Researcher: The target is a bacterial dTDP-D-glucose 4,6-dehydratase. The site spans a helix and neighbouring loops, and the starting design is a 66-residue minibinder.

Target sequence: MNPVDDSREGIAGMLVKKAEEAFVFECAENSRPFYLPKDGSLKLQFFYIEDLCKIIERIIEKKIPQHIINVGNEECLSALDWVKLCYDVAKSPLKIKNVRDNIEQRKYFPFYDYEYKLDVTIQKELLPETTSMKEGLVKSYEWYKNNKDAVTRKNFIAYIDEEFAE

Starting binder: DFLDEIAEEILERLEKKPSIPDAVIPIAIPGDDGRPIYAIVEIERDDETGRRTVRFREVDDLALLQ

This is the structural model for those sequences.
């Protein structure tokens, strides 16, 4: 599969500079309800961009043998907890609507309905502690506020307004 | 674009360390469409100018990294 720029609209692991967090922050700032698939229990694995940079630097410095290095936070976060934290960071009261219908969640939610977690044992030897979700999201929100024009917009809000409007 | 941003951040850090060698680093990071993103991080130095470059090259599946 060859990626194209727009089809690669977010790497699930980046807390701070991803279009997916920008979508949640936009919802929060506009006091919108956030539409969660089912009960929001889907577990997501994130990473902060500066942690990835540090890990790469340390791989080079320590001359680690060349097999694939998994990068990601050891602790996963449910979709619900992720959205709660984003709204908290944006200082917006949380508003949730659970989507119980059999609607493909990629139409209104920025993650596919599939759980997995990369094993980060080797990463932990290089970087024992990653940036906390809260700290990463605070930095992401500060970036978002100052760089709204640089954010690649997705059609989630347009779809929600057309299909979930009441 | 996102991978390019990561590459720029890595390059900035490496410019503070002039003796770092060339490297080819396969990584896997979480993606948002039900599978990991596999990439090769390539760090090179132009023999004539001494300038470094950092590039992410995404690959389709794990077998391409063997």
């Amino acid at each position: 599969m060859n990626p194209v720029d727009d089809s690669r609209e977010g790497i699930a692991g980046m807390l701070v500079k991803k279009a997916e967090e920008a979508f949640v922050f936009e919802c929060a700032e506009n006091s919108r309800p956030f539409y969660l698939p089912k009960d929001g229990s889907l577990k997501l694995q994130f990473f902060y961009i500066e942690d990835l940079c540090k890990i790469i630097e340390r791989i080079i410095e320590k001359k680690i043998p060349q097999h694939i290095i998994n990068v990601g936070n050891e602790e996963c976060l449910s979709a619900l907890d992720w959205v709660k934290l984003c709204y908290d960071v944006a200082k917006s009261p949380l508003k949730i609507k659970n989507v119980r219908d059999n609607i493909e969640q990629r139409k209104y939610f920025p993650f596919y309905d599939y759980e997995y977690k990369l094993d980060v044992t080797i990463q932990k030897e290089l970087l024992p502690e990653t940036t906390s979700m809260k700290e990463g999201l605070v930095k992401s929100y500060e970036w978002y506020k100052n760089n709204k024009d640089a954010v690649t917009r997705k059609n989630f809000i347009a779809y929600i307004d057309e299909e979930f409007a009441e | 674009d996102f991978l390019d941003e990561i590459a720029e951040e890595i390059l900035e850090r490496l410019e503070k360390k002039p003796s770092i060698p060339d490297a080819v680093i396969p990584i896997a990071i979480p993606g948002d469409d039900g599978r990991p993103i596999y990439a090769i991080v390539e760090i090179e130095r132009d023999d004539e100018t001494g300038r470094r470059t950092v590039r992410f090259r995404e690959v389709d599946d794990l077998a391409l990294l063997q």

How do they meet?

Modeller: All structures and outcomes here come from computation, not experiment. The binder's first helix lies against target I49, L52, C53 and I56. Its first strand makes backbone hydrogen bonds with target I69 and V71, and the following loop and strand reach target Y112, Y116 and L118. Each trial swaps binder residues in the parent, the best design so far, and its swaps carry forward only if they improve on it.

Researcher: Does I10W/P30M favour or disfavour binding?

Modeller: It strongly disfavours predicted binding. On the first helix, W10 adds target I60 to its contacts, but on the first strand M30 leaves the proline's place against target Q45, F47, G72 and L118 for G13 and Y116. The binder shifts and loses its backbone bonds to target I69. Disrupted strand pairing may be the cause, though either swap could be responsible.

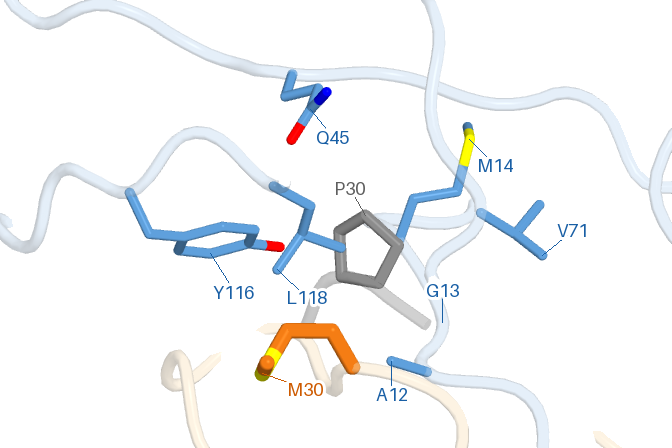
P30M near target G13, Q45, Y116 and L118, with the old side chain gray, the new one orange and target residues blue. Throughout, dashed lines are the polar contacts of just the one model drawn; only those that persist from model to model count as bonds in the text.

Researcher: Would R35K/D60Q make a stronger or weaker binder?

Modeller: Neither; the prediction is comparable to before. On the second strand, K35 keeps the positive charge and the backbone hydrogen bond to target Y116, while binder position 60, in a loop, makes no lasting contact in either form.

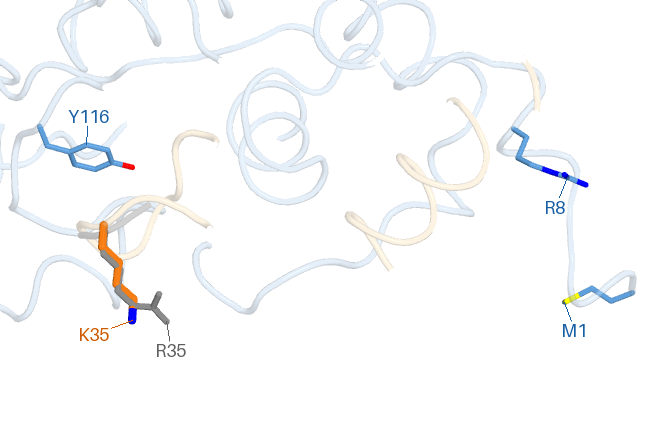
R35K beside target M1, R8 and Y116.

Researcher: Your verdict on L14R/A28F: tighter, looser or the same?

Modeller: Much looser, as modelled. Binder position 14, on the first helix, still only grazes target I60. F28 keeps the first strand's backbone bonds and adds target I68, but binder D32 and R35 lose hydrogen bonds to target R106 and Y116. The contacts don't clearly explain so large a drop.

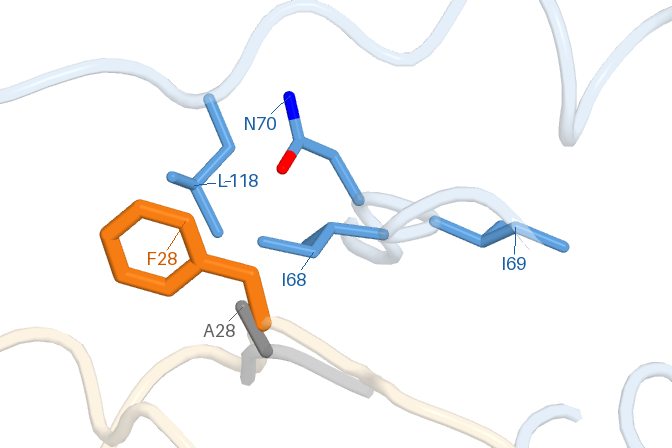
A28F among target I68, I69, N70 and L118.

Researcher: How does P26Y/P36L compare with the parent in affinity?

Modeller: It is predicted to outperform the parent, and replaces it. On the first strand, Y26 keeps target I68 and the bond to I69 while reaching Q66. On the second, L36 still lies against target Y116 and L118. The binder shifts, gaining a backbone bond to target Y112 and losing a salt bridge to target R106. Removing these two prolines may let the strands settle better, but neither swap is tested alone.

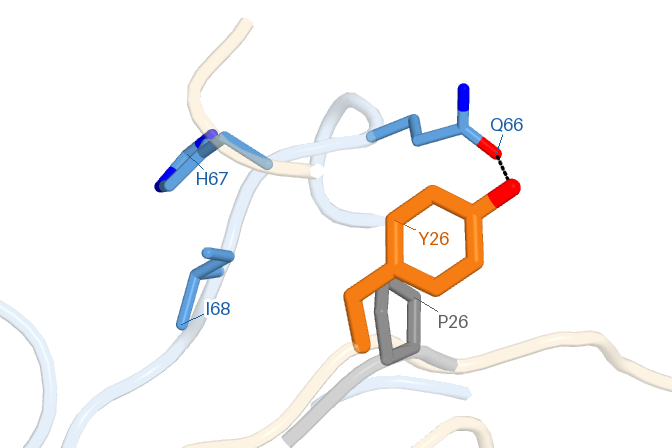
P26Y beside target Q66, H67 and I68.

Researcher: Would D1G/I10F/I27L compromise the binder's hold?

Modeller: Unlikely; the hold is expected to tighten, and this becomes the parent. F10 keeps target C53 and I56 and adds E57. From the first strand, L27 rests on target I56, which the isoleucine only brushed, and binder F56 joins it there. Binder position 1 makes no lasting contact. Fuller hydrophobic cover of the target helix, by side chains that still fit the space, plausibly explains the combined gain.

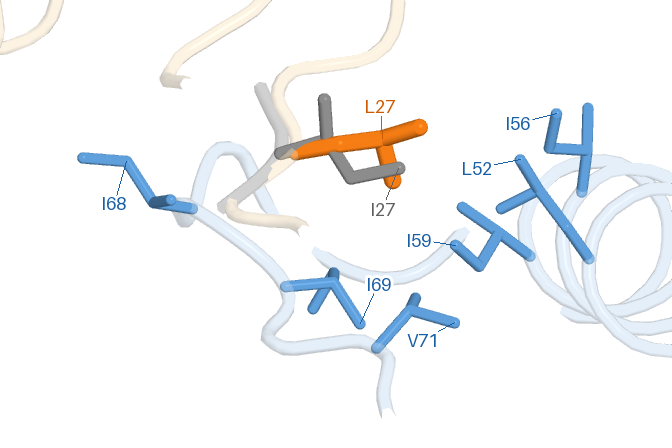
I27L among target L52, I56, I59 and I69.

Researcher: What outcome do you expect from D33P/L36D?

Modeller: Binding is predicted to be greatly impaired. In the loop between the strands, P33, which has no amide hydrogen, loses the backbone bond to target Y112. D36 puts a charge against target Y116 and L118, where shedding water is probably costly. The binder also moves, taking its F2 and I29 off target F47.

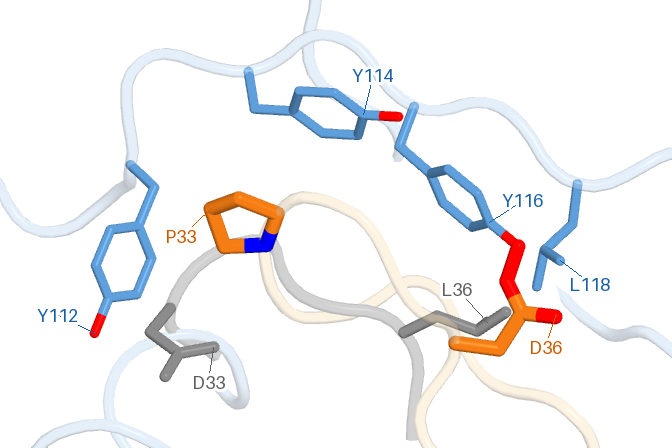
D33P/L36D near target Y112, Y116 and L118, with the old binder laid onto the new pose.

Researcher: Is I20M/Y26E/D32P favourable or unfavourable for binding?

Modeller: It is computed to be neutral. From a binder loop, M20 covers target E57 and I60 as isoleucine did. E26 gives up target Q66 but retains I68 and the bond to I69. P32 removes a negative charge near target E20, with no net benefit in this combination.

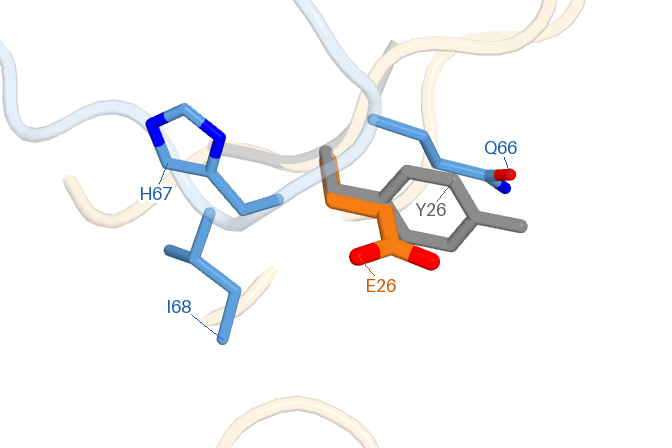
Y26E beside target Q66, H67 and I68.

Researcher: Stronger or weaker with E9L/P30V/R35F?

Modeller: Much weaker, by prediction. On the first helix, L9 adds target E50, but V30 exchanges the proline's contacts for target Y116, and F35 leaves target Y112 and Y114. The binder shifts and its Y26 loses the bond to target I69. The resemblance to P30M suggests that this proline helps position the strand.

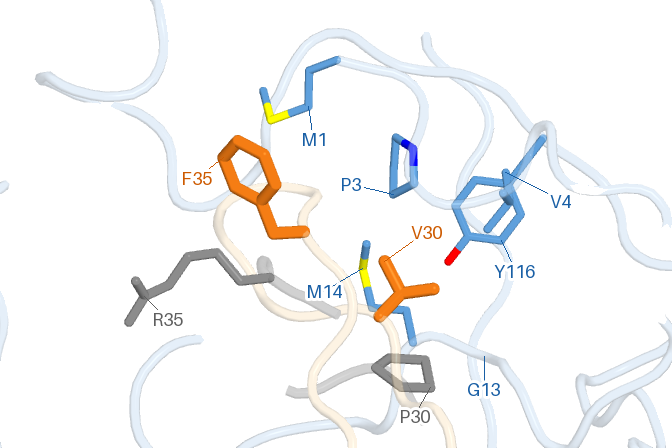
P30V/R35F near target M1, G13 and Y116, with the old binder laid onto the new pose.

Researcher: Is V24T/D61R tighter, looser or the same?

Modeller: About the same in the model. Neither binder position, one on the first strand and the other on the second helix, stays in touch with the target before or after, which probably explains the tolerance.

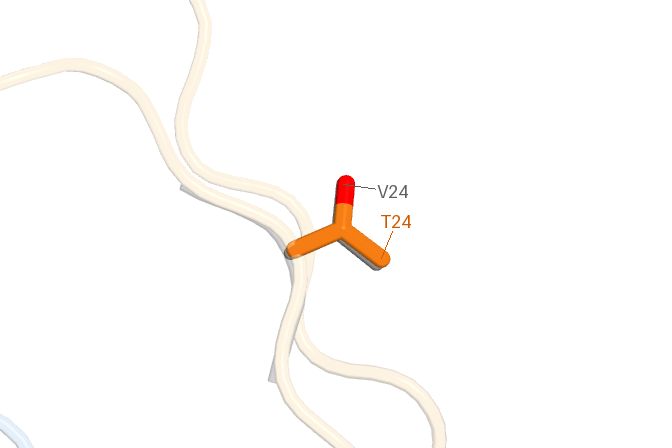
V24T, with no target residue close enough to draw.

Researcher: How does E5D/I20M/Y26E measure up to the parent?

Modeller: It closely matches it in predicted affinity. On the first helix, D5 keeps target K17 and forms a salt bridge with target K18. M20 preserves the old contacts, and E26 trades target Q66 for a hydrogen bond to H67. Binder Y38 leaves target I68. The new polar contacts may only repay the cost of displacing water.

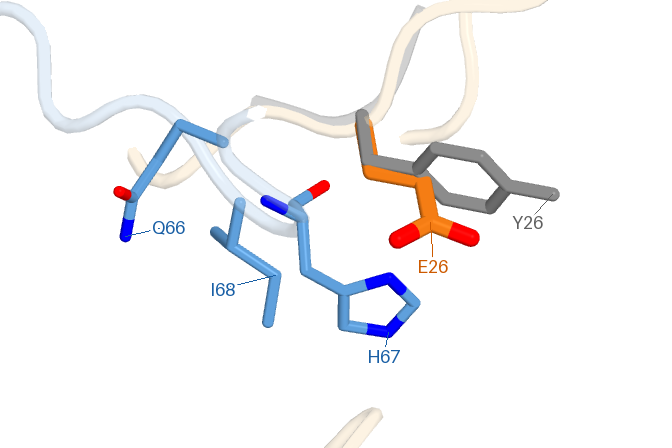
Y26E near target Q66, H67 and I68.

Researcher: Would D32R/R35M/Y38I compromise the hold?

Modeller: Yes, according to the prediction. R32 leaves target K18 and E20 for a backbone bond to A12, and M35 keeps target Y112 and Y114. On the second strand, I38 hardly reaches target I68, where the tyrosine rested, though the previous trial tolerates that loss. Here the binder also shifts and its F2 and I29 leave target F47, so the combined losses may outweigh the new bond.

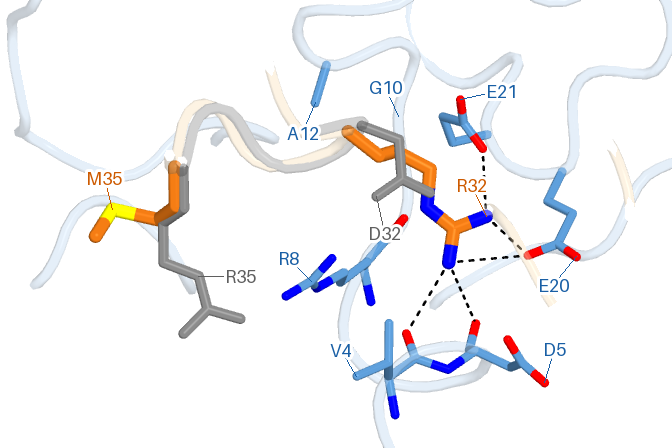
D32R/R35M near target R8, A12, E20 and E21.

Researcher: What is the expected result of I6F/R35K?

Modeller: Predicted binding is severely impaired. On the first helix, F6 adds target C53 and I56 to I49 and L52, but the binder shifts and its F2 and I29 come off target F47. K35 gives up target Y112 and Y114. Since R35K is tolerated in the starting design, I suspect the ring crowds the target helix, although the parent has since changed.

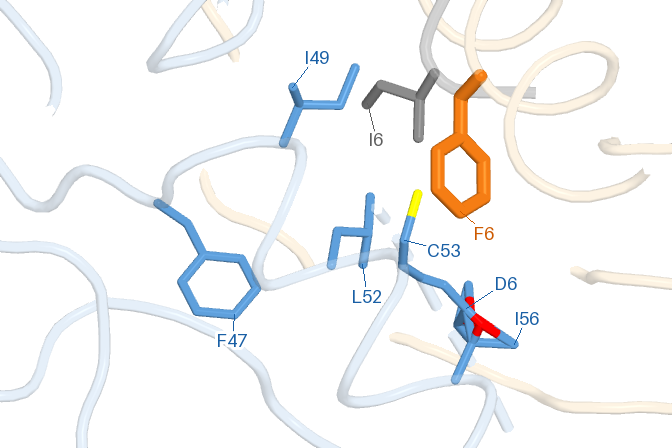
I6F among target F47, I49, L52, C53 and I56.

Researcher: Does E5A/I25V/D32P help or hinder binding?

Modeller: Neither, as modelled. On the first strand, V25 still covers target I59 and I60, while A5 loses target K17 and P32 loses target K18. Those lysine contacts appear to contribute little.

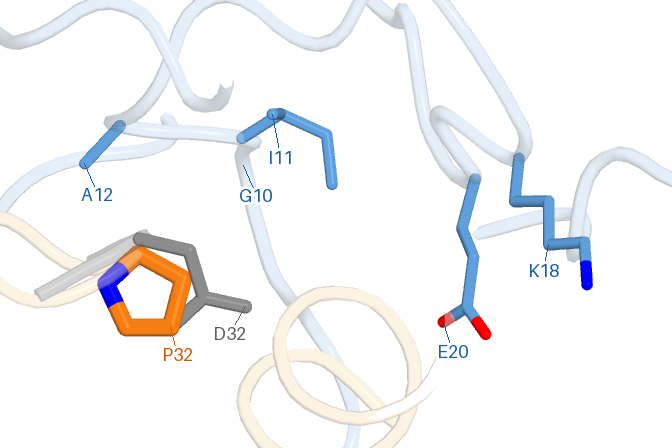
D32P near target I11, K18 and E20.

Researcher: Would you call F2A/K17H/Y26L stronger or weaker?

Modeller: Far weaker, in the prediction. At the start of the first helix, A2 loses the ring's contacts with target K18 and F47. In the loop after it, H17 loses the salt bridge to target E57, and the binder moves. L26 keeps the same contacts as a tolerated glutamate there, so the first two swaps are likelier causes.

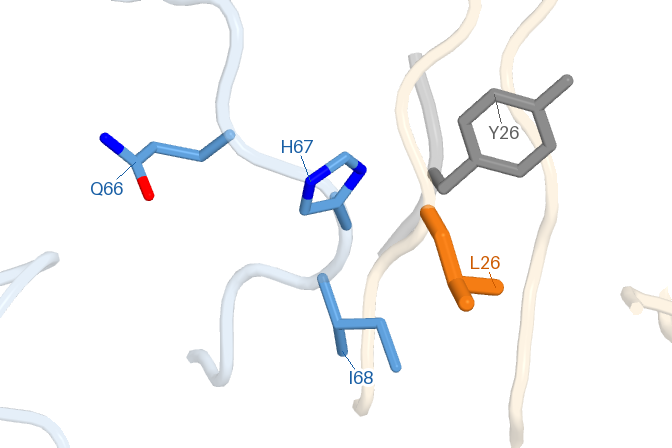
Y26L beside target Q66, H67 and I68.

Researcher: And the verdict on E9K/I29A?

Modeller: Computed binding is about the same. K9 leaves target C53 but gains a salt bridge with target E50, while the small A29, on the first strand, gives up packing against target F47 and V71. These may cancel. Binder F2 also leaves target F47, so losing that contact is not always costly.

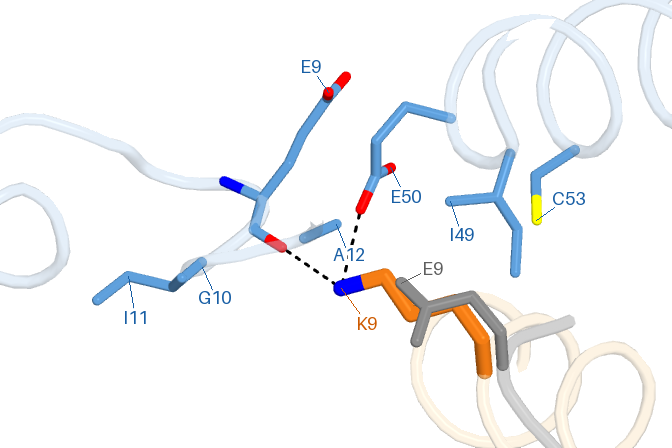
E9K near target I49, E50 and C53.

Researcher: Where does E5I/F56Y stand against the parent?

Modeller: Far below it in predicted affinity. I5 loses target K17, Y56 on the third strand comes off target I56, and the binder shifts. Since binder position 5 accepts aspartate and alanine in other trials, the added hydroxyl may be the problem, sitting poorly in a hydrophobic cluster.

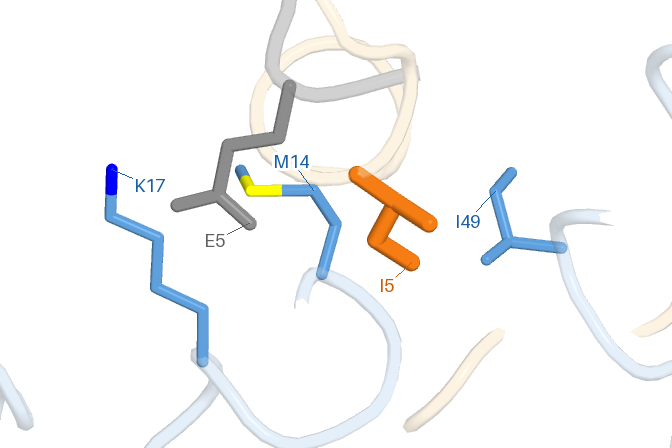
E5I near target M14, K17 and I49.

Researcher: Would Y26N/L27W/Y38M compromise the hold?

Modeller: Yes, the modelled hold weakens sharply. W27 spreads beyond target I56 to L52, I55, I59, I69 and V71. However, N26 keeps only its backbone bond, M38 scarcely meets target I68, and packing against target F47 and N70 is reduced. Tryptophan may overfill the space, or the two tyrosines may be missed.

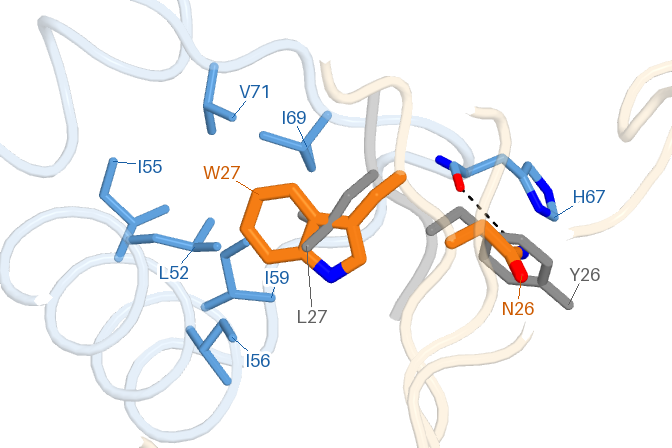
Y26N/L27W among target L52, I56, I59, H67 and I69.

Researcher: What do you expect of K17Y/P30I/D33G?

Modeller: A large loss of predicted binding. Y17 trades the salt bridge with target E57 for a hydrogen bond to E50, while G33 retains the backbone bond to target Y112. I30 abandons the proline's contacts for target Y116 as the binder shifts, echoing methionine and valine and again suggesting that proline matters.

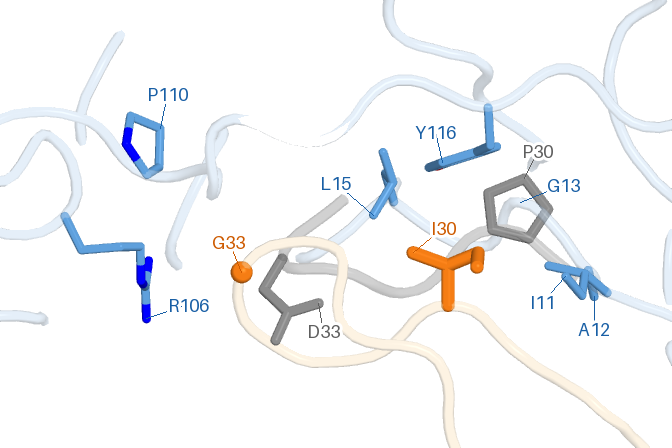
P30I/D33G near target G13, R106, P110 and Y116.

Researcher: Does E5M/D32P/R35L favour or disfavour binding?

Modeller: It is predicted to do neither. M5 moves from target K17 to K18, and P32 makes only glancing contacts. L35 lies against target Y112 and Y114 as arginine did, suggesting that this contact needs no charge.

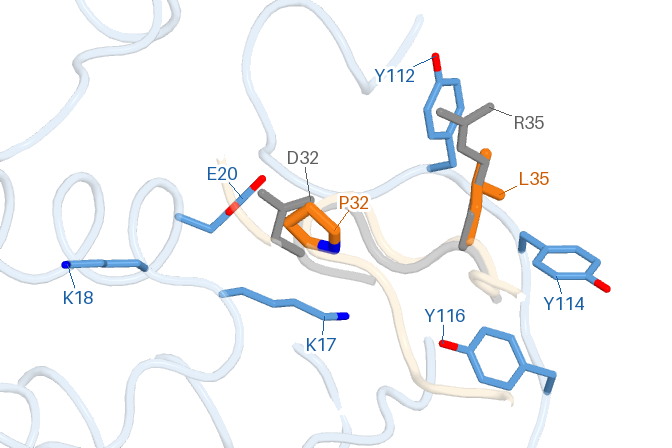
D32P/R35L near target K18, E20, Y112 and Y114.

Researcher: Which design is best overall?

Modeller: The one carrying D1G/I10F/P26Y/I27L/P36L. It ranks above the start, with a confidently predicted interface.

Its sequence: GFLDEIAEEFLERLEKKPSIPDAVIYLAIPGDDGRLIYAIVEIERDDETGRRTVRFREVDDLALLQ

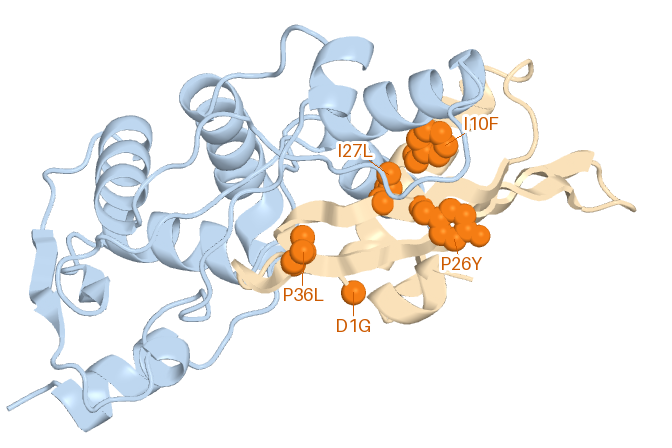
The final complex, with the target pale blue, the binder pale orange and the changed side chains as orange spheres.

Researcher: What does this target want from a binder?

Modeller: The predictions favour hydrophobic cover of the target helix by binder I6, F10, L27 and F56, with aliphatic side chains at 20 and 25. They favour backbone pairing from binder 26 and 28 to target I69 and V71, proline at binder 30 against target F47 and L118, and leucine at binder 36 against target Y116. Binder F2, K17 and Y38 also look worth keeping, whereas 5, 24, 32, 60 and 61 accept some variation.

Because the swaps come in groups, individual blame is an inference. Still, the predictions argue against replacing binder P30, putting large rings at binder 6, 27 or 28, or adding polarity at binder 36 or 56. A bigger side chain can touch more of the target while the design as a whole fares worse.